Student: One aspartate on this target, a DUF1311 domain-containing protein from Betaproteobacteria, meets two arginines and a phenylalanine of an 87-residue minibinder.

The target is: MKTVALAGWVMTLLIAPVGAQTGTAASRQAELEAEALKNCEANQTSLNLCSFHRYKKGDAELNRTYQAQLARMTSKVDAQRYREAQRAWLKYAEADCLFRNGPREDSGTIWPLLQNTCLAEHTEARLRILQQYLNCTQDGCPGQ

The starting binder is: MRRRRREELIKLLEAFAEAAENGDELEMAQILFEIKRFLRMYLDDDNSELKELYEKLEQAKSPEEAYRFLLEFLQAFRADDDDDKKR

Backbone model:
């Protein structure tokens, strides 16, 4: 009688593992973000996901603007100075956010919200500066 | 300059490994995003190794797969690069 109950349970376990349900981490992350974007204020997880979305969106725009300006520059010296300025900006932004928010290991569940928000704000501010460079059409533009 | 780039990437990898040990999937995604952002700053003056790593990270199907790519790169990067710094 115990072997019948054990066999029924074991058959259930043997059926369970199907790998077809394991989507990519990128696909699952995108689904979680899309759900959070319906109401960013719903809970801490939604706040964290929405702030990460904001950060990634700003970064994508920044990178596109950065590459567009770099692609139209003809002076190798100016292009190198432009690249070095961007690298210096990134180090500054990361150091400022470390100062403001502390390291992740010393923080609670609110840390991703604070860090993503800090990085998004820096990114958006830098984007505005790079857009001014790119949109400059007069004589004496930076990198011309 | 190369040593400083390597040290910064190693710090990010250590943070990624810790997030993986904690099972913190959102933190893994955030650190992976930071690694990709760091790599993008150097693709214009890099060799094919950094570009290959970046492309592999873009294609990674899970944070665990991305972690394996990063470990393989750092092992190969260490073996090929700064061996002349051993005295």
């Amino acid at each position: 009688m115990k072997t019948v109950a054990l066999a029924g349970w074991v058959m259930t376990l043997l059926i369970a593992p199907v790998g077809a349900q394991t989507g990519t981490a990128a696909s699952r992350q995108a689904e979680l973000e899309a759900e959070a974007l319906k109401n960013c204020e719903a809970n801490q997880t939604s706040l964290n996901l929405c702030s990460f979305h904001r950060y990634k969106k700003g970064d994508a725009e920044l990178n596109r603007t950065y590459q567009a300006q770099l692609a139209r520059m003809t002076s190798k010296v100016d292009a190198q100075r432009y690249r070095e300025a961007q690298r210096a900006w990134l180090k500054y932004a990361e150091a400022d956010c470390l100062f403001r928010n502390g390291p992740r290991e010393d923080s609670g569940t609110i840390w991703p919200l604070l860090q993503n928000t800090c990085l998004a704000e820096h990114t958006e501010a830098r984007l505005r500066i790079l857009q001014q460079y790119l949109n400059c059409t007069q004589d004496g533009c930076p990198g011309q | 300059m190369r040593r400083r780039r390597r040290e910064e990437l190693i710090k990010l990898l250590e943070a990624f490994a810790e997030a993986a040990e904690n099972g913190d999937e959102l933190e893994m995604a955030q650190i992976l995003f930071e690694i990709k952002r760091f790599l993008r700053m150097y693709l214009d003056d890099d060799n094919s190794e950094l570009k290959e790593l970046y492309e592999k990270l873009e294609q990674a199907k899970s944070p665990e797969e991305a972690y394996r790519f990063l470990l393989e790169f750092l092992q190969a990067f260490r073996a090929d690069d700064d061996d002349d710094k051993k005295r």

Tutor: That is the target's D59, facing the binder's second helix. All structures and binding changes here come from computation, not from the lab. Each trial alters the template, meaning the best design so far. Substitutions are in the binder; other residues are the target's unless I say otherwise.

Student: The second helix's phenylalanine lies against the target's F52, Y55, K56 and D59. Does F to H at position 33 do anything to binding?

Tutor: Not really; it's predicted to be neutral, so the template stays. Histidine keeps those neighbours and hydrogen-bonds to D59, but the binder's R37 loses its salt bridge there, perhaps cancelling the gain.

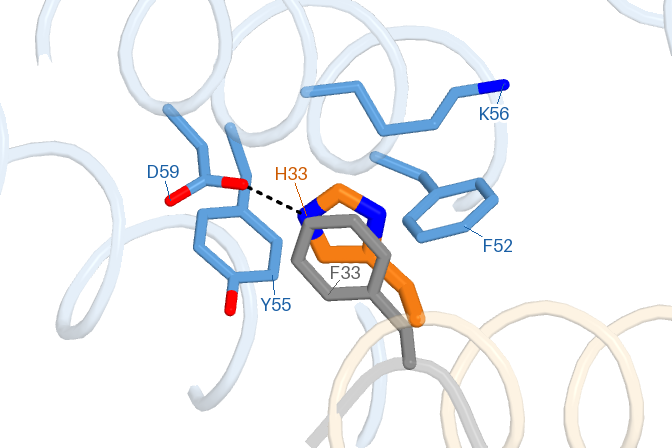
F to H at position 33, old side chain gray and new orange, with the target's F52, Y55, K56 and D59 in blue. The close-ups each come from a single predicted structure, whose polar contacts are dashed; the text goes by what most predictions agree on, which may be fewer bonds.

Student: Further along, methionine touches the target's L90 and makes a backbone hydrogen bond to R87. How would you classify binding after M to Y at position 41?

Tutor: Increased, in the prediction, and this becomes the template. Tyrosine keeps both contacts, reaches Y66 and hydrogen-bonds to Q86, while the binder's R40 gains a bond to N63. A ring with a polar tip seems to suit this partly greasy, partly polar patch.

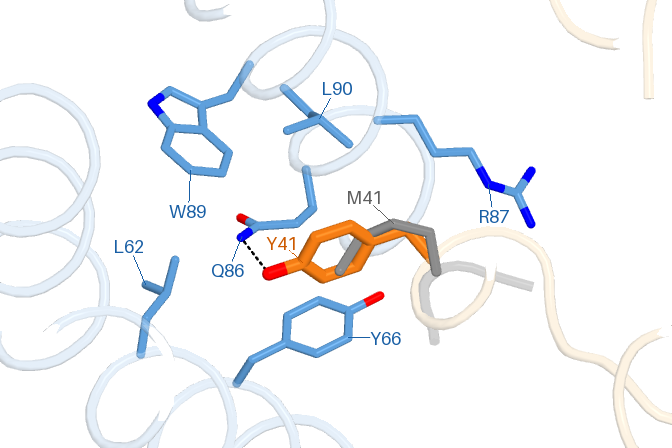
M to Y at position 41, with the target's Y66, Q86, R87 and L90.

Student: Take F to H at position 33 again, plus L to I at loop position 43 and Y to L at position 67 in helix four, both without steady target contacts. True or false: affinity rises.

Tutor: False; predicted affinity stays level, and the template stands. Histidine again bonds to D59, isoleucine stays unengaged, and leucine reaches L13 as the binder shifts.

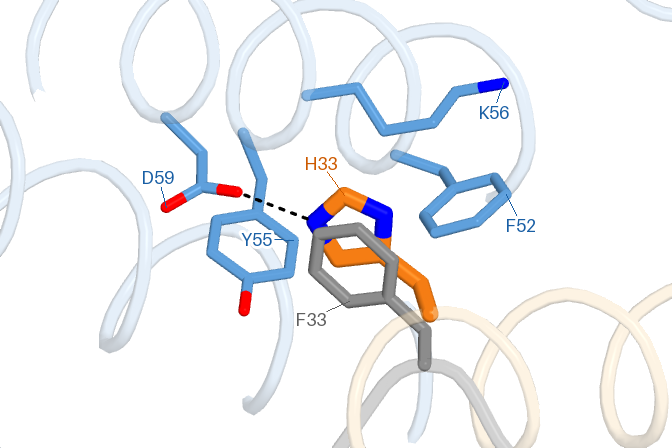
F to H at position 33, with the target's F52, Y55, K56 and D59.

Student: Is Y to F at position 42 an upgrade? That tyrosine, late in helix two, rests against the target's R87.

Tutor: No, a predicted downgrade. Phenylalanine touches R87 and K91, but the binder moves and its I31 leaves R104. The contacts don't show why the hydroxyl would matter.

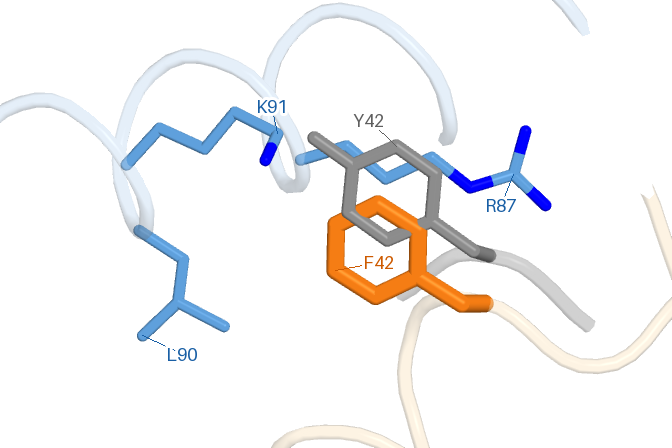
Y to F at position 42, with the target's R87, L90 and K91.

Student: Estimate the effect of L to A at position 26, E to M at position 34 and F to Y at position 38, all in helix two. The glutamate hydrogen-bonds to the target's Y55; the leucine grazes its L32 and L49, the phenylalanine its L90 and E94.

Tutor: Binding is expected to be impaired. Alanine, methionine and tyrosine only brush Q29, Y55 and L90, respectively. Losing the Y55 bond may contribute, though the substitutions aren't separated.

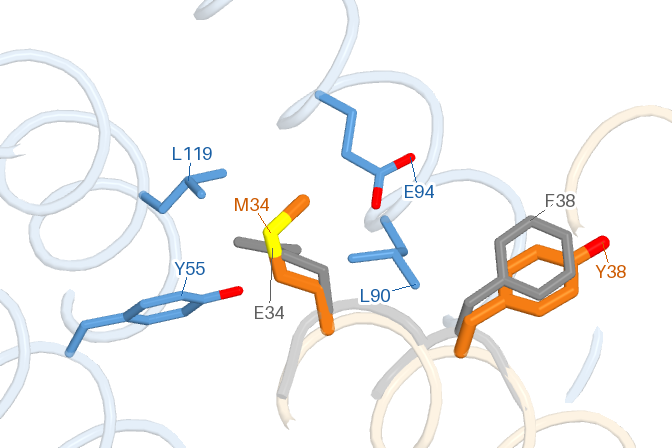
E to M at position 34 and F to Y at position 38, with the target's Y55, L90 and E94.

Student: That glutamate bonds to the target's Y55 but sits near its like-charged E94. Is E to Q at position 34 alone worth it?

Tutor: Probably not; binding is predicted to fall. Glutamine loses Y55 and merely skims E94. The hydrogen bond apparently outweighs any relief from repulsion.

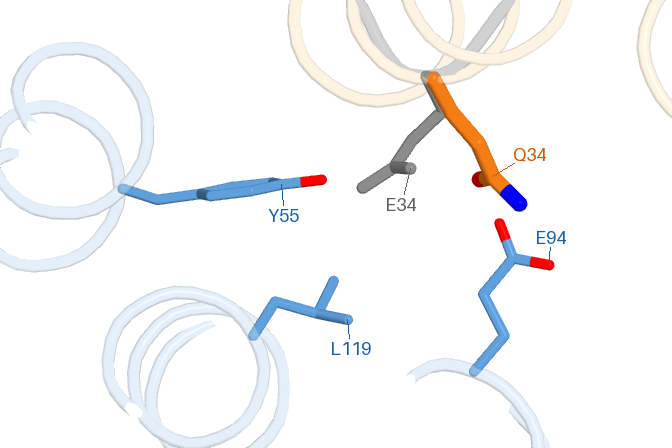
E to Q at position 34, with the target's Y55 and E94.

Student: Does E to Q at position 34 do anything alongside E to Q at position 25 and I to V at position 31? Position 25 forms a salt bridge with the target's R28, and 31 touches its R104.

Tutor: Yes, together they greatly weaken predicted binding. The binder shifts, and the R28, R104 and Y55 contacts all go. The losses plausibly add up.

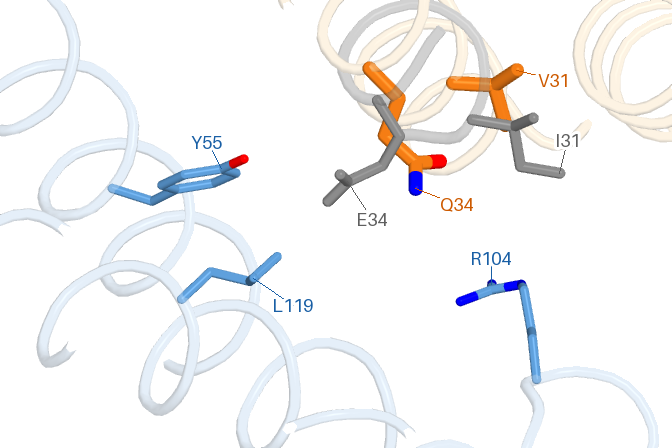
E to Q at position 34 and I to V at position 31, with the target's Y55 and R104.

Student: Classify binding after R to K at position 40, where arginine pairs with the target's D59 and hydrogen-bonds to N63.

Tutor: Sharply decreased, as modelled. Lysine keeps the salt bridge but touches N63 without bonding, and the binder's Y41 loses its Q86 bond. Charge alone seems insufficient; arginine's branched tip can serve several partners.

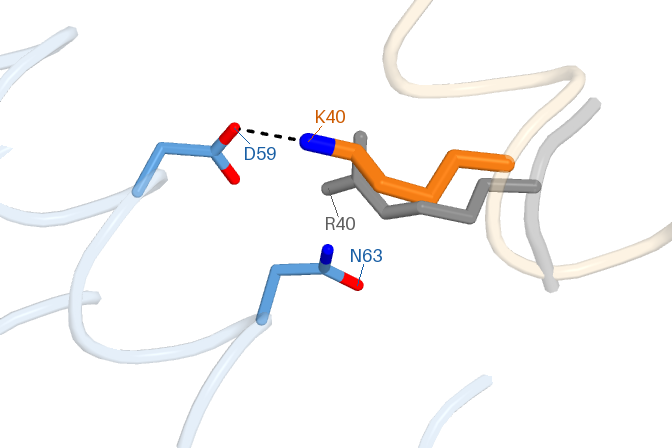
R to K at position 40, with the target's D59 and N63.

Student: True or false: F to E at position 33, replacing the ring against the target's F52, Y55, K56 and D59, boosts affinity.

Tutor: False; computed affinity drops steeply. Glutamate retains F52 and K56 but loses Y55 and puts negative charge beside D59. Repulsion probably helps displace the binder, whereas histidine's ring is tolerated.

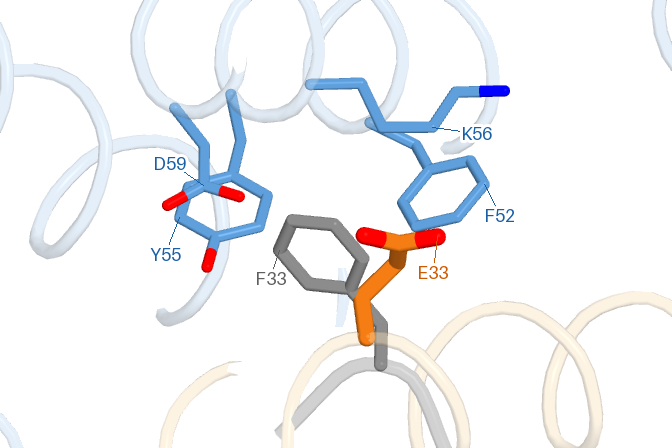
F to E at position 33, with the target's F52, Y55, K56 and D59.

Student: Consider E to A at position 34, the partner of the target's Y55, with D to N at position 44 and S to E at position 62, loop residues grazing its R87 and T22. An upgrade?

Tutor: No, a large predicted downgrade. Asparagine meets R83 and the new glutamate skims T22 through A25, but alanine holds nothing. Losing Y55 is again a suspect, though not isolated here.

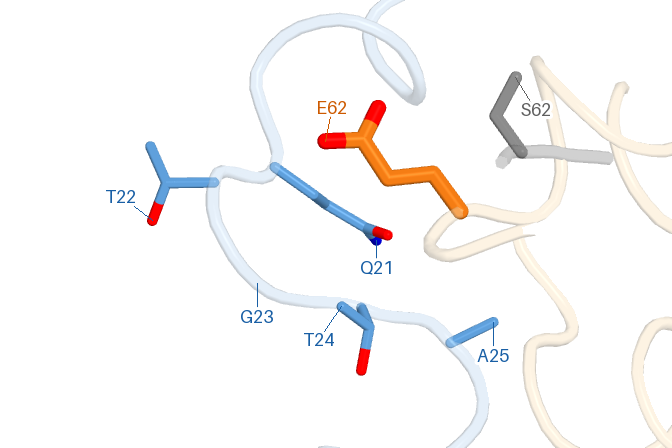
S to E at position 62, with the target's T22, G23, T24 and A25.

Student: What's your estimate for Y to Q at position 42, giving up the ring on the target's R87?

Tutor: It likely maintains binding, by the prediction, so tyrosine stays. Glutamine hardly reaches R87, suggesting the ring is dispensable. The binder's I31 also leaves R104, so that loss alone seems a poor explanation for earlier declines.

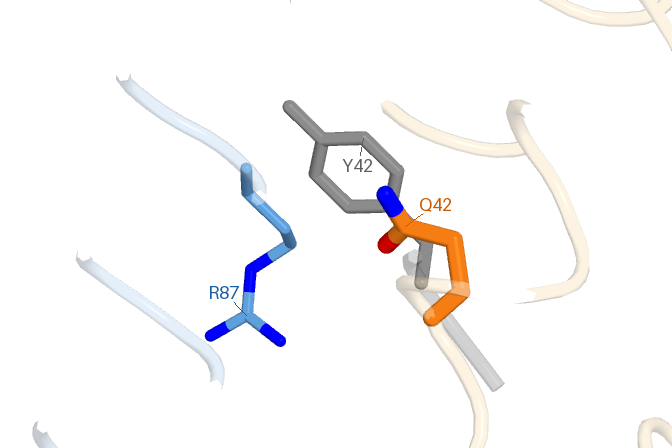
Y to Q at position 42, with the target's R87.

Student: I'm thinking about Y to P at position 42, at the same contact. Worth it?

Tutor: Probably not; a large fall is predicted. Proline only brushes R83 and R87, and the binder shifts. Lacking a backbone amide hydrogen, proline may distort the helix.

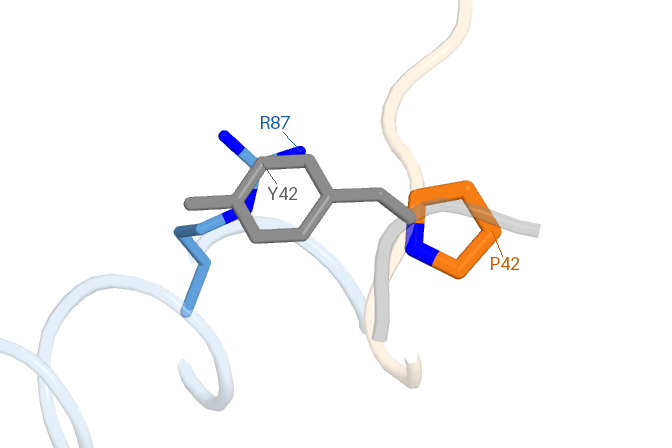
Y to P at position 42, with the target's R87.

Student: The binder's Y41 nestles among the target's Y66, Q86 and L90. Does Y to W at position 41 change anything?

Tutor: Yes, modelled binding is much weaker. Tryptophan loses Y66 and the Q86 hydrogen bond, and the binder's R37 loses W89, L90 and T123. The larger ring probably fits poorly and moves the helix.

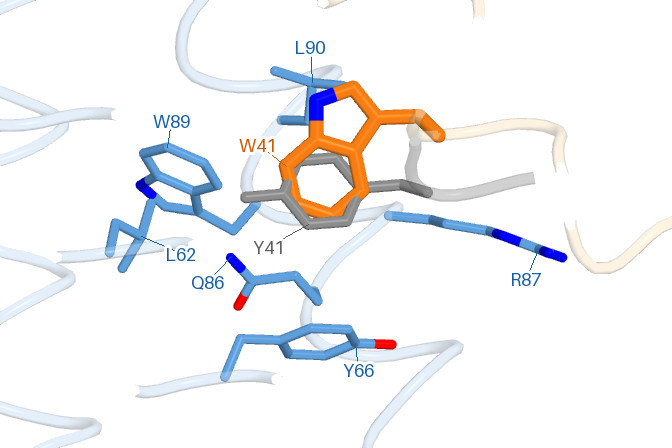
Y to W at position 41, with the target's Y66, Q86, W89 and L90.

Student: Classify binding after Y to K at position 42, replacing the ring beside the target's R87.

Tutor: Decreased, the prediction says. Lysine touches L90 and pairs with E94, but the binder's R40 and Y41 lose their hydrogen bonds to N63, Q86 and R87. The new salt bridge may come at the price of a poorer seating.

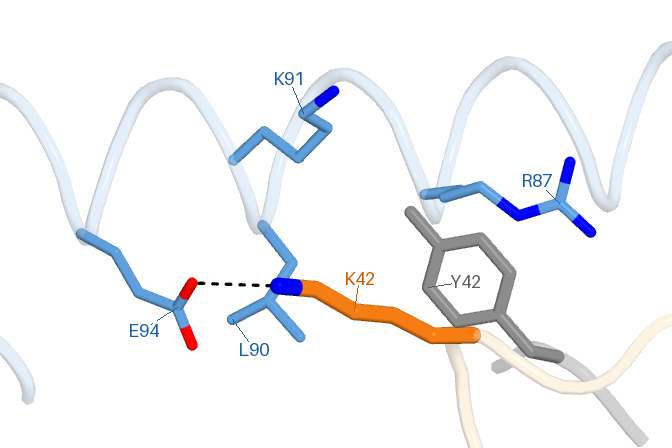
Y to K at position 42, with the target's R87, L90 and E94.

Student: True or false: affinity rises with R to D at position 5, Y to M at position 41 and K to E at position 61. The first-helix arginine pairs with the target's E94, the tyrosine holds its Y66 and Q86, and the loop lysine grazes its G23.

Tutor: False; predicted affinity falls a long way. Aspartate pairs with K91 instead, glutamate has no steady partner, and methionine loses Y66 and the Q86 bond. Undoing the earlier gain probably explains part of it.

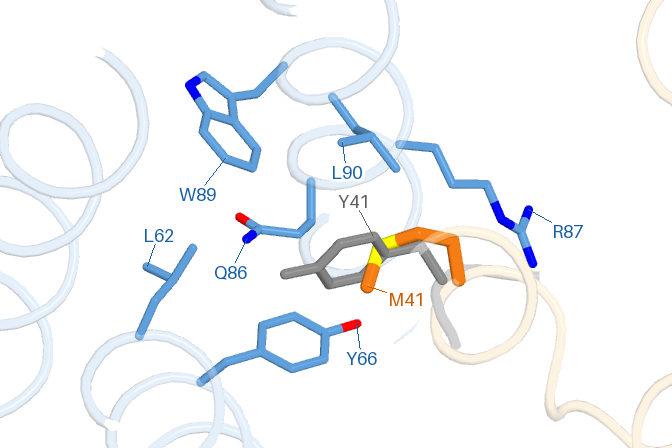
Y to M at position 41, with the target's Y66, Q86, R87 and L90.

Student: Back at the ring on the target's R87, is Y to V at position 42 an upgrade?

Tutor: No, a severe downgrade as computed. Valine scarcely meets R87, and the binder's R40 loses its N63 bond. Glutamine gets by with equally little contact, so valine's branching near the backbone, unfavorable in helices, may be responsible.

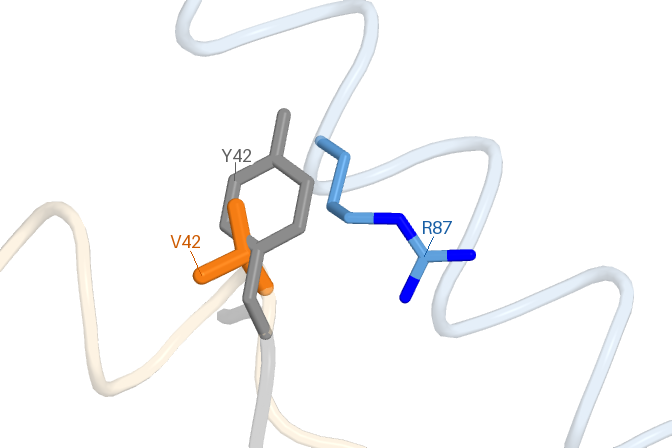
Y to V at position 42, with the target's R87.

Student: Estimate E to Q at position 27, E to D at position 34 and Y to L at position 42 together. The old residues respectively graze the target's R104, bond to its Y55 and lean on its R87.

Tutor: Binding is expected to improve, and all three enter the template. Glutamine settles against R104, aspartate keeps the Y55 bond without crowding E94, and leucine retains R87. The binder shifts, bringing its L26 and A29 onto F52, although its R37 and R40 lose bonds to Y55 and N63. Better packing and less repulsion may help, but no single substitution can be credited.

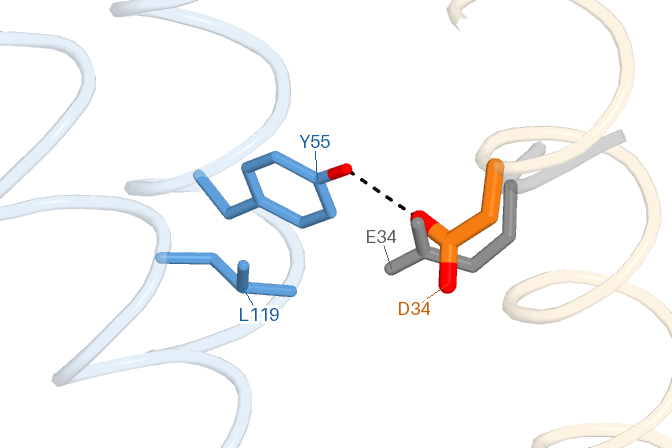
E to D at position 34, with the target's Y55 and L119.

Student: Is Q to M at position 30 worth it? That second-helix glutamine touches the target's F52 and hydrogen-bonds to N116.

Tutor: Probably, yes. A gain is predicted, and it is kept. Methionine gives up the hydrogen bond but lies against F52, W111, P112 and N116. This largely nonpolar pocket seems to prefer a flexible, greasy side chain.

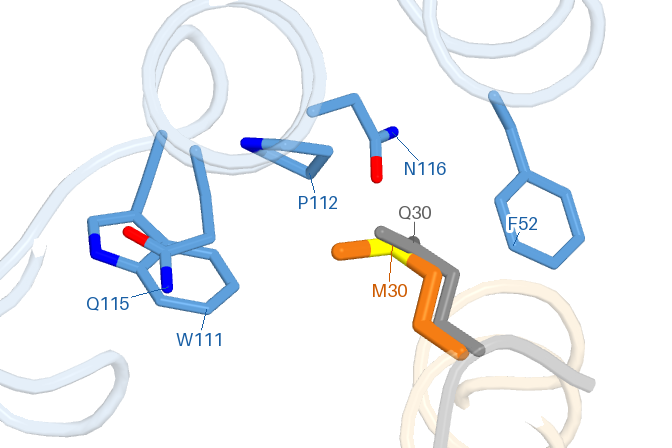
Q to M at position 30, with the target's F52, W111, P112 and N116.

Student: Which design is best overall?

Tutor: That one, predicted to bind far better than the start. It carries Q27, M30, D34, Y41 and L42: MRRRRREELIKLLEAFAEAAENGDELQMAMILFDIKRFLRYLLDDDNSELKELYEKLEQAKSPEEAYRFLLEFLQAFRADDDDDKKR

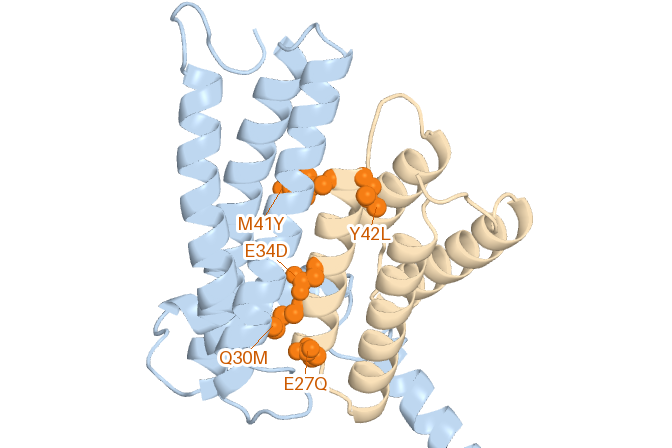
The final complex, target pale blue and binder pale orange, with side chains that differ from the start as orange spheres.

Student: So what does this target want?

Tutor: The predictions favor an interface carried by the binder's second helix: methionine at 30 for the pocket by W111, a ring at 33, and an acid at 34 that bonds to Y55. They favor arginines at 37 and 40 around D59, though 37 is never varied, and tyrosine at 41 reaching Y66 and Q86. Position 42 accepts tyrosine, glutamine or, in combination, leucine.

They disfavor negative charge at 33, losing the acid at 34, lysine at 40, and tryptophan or methionine at 41. At 42 they count against phenylalanine and lysine, and especially proline and valine.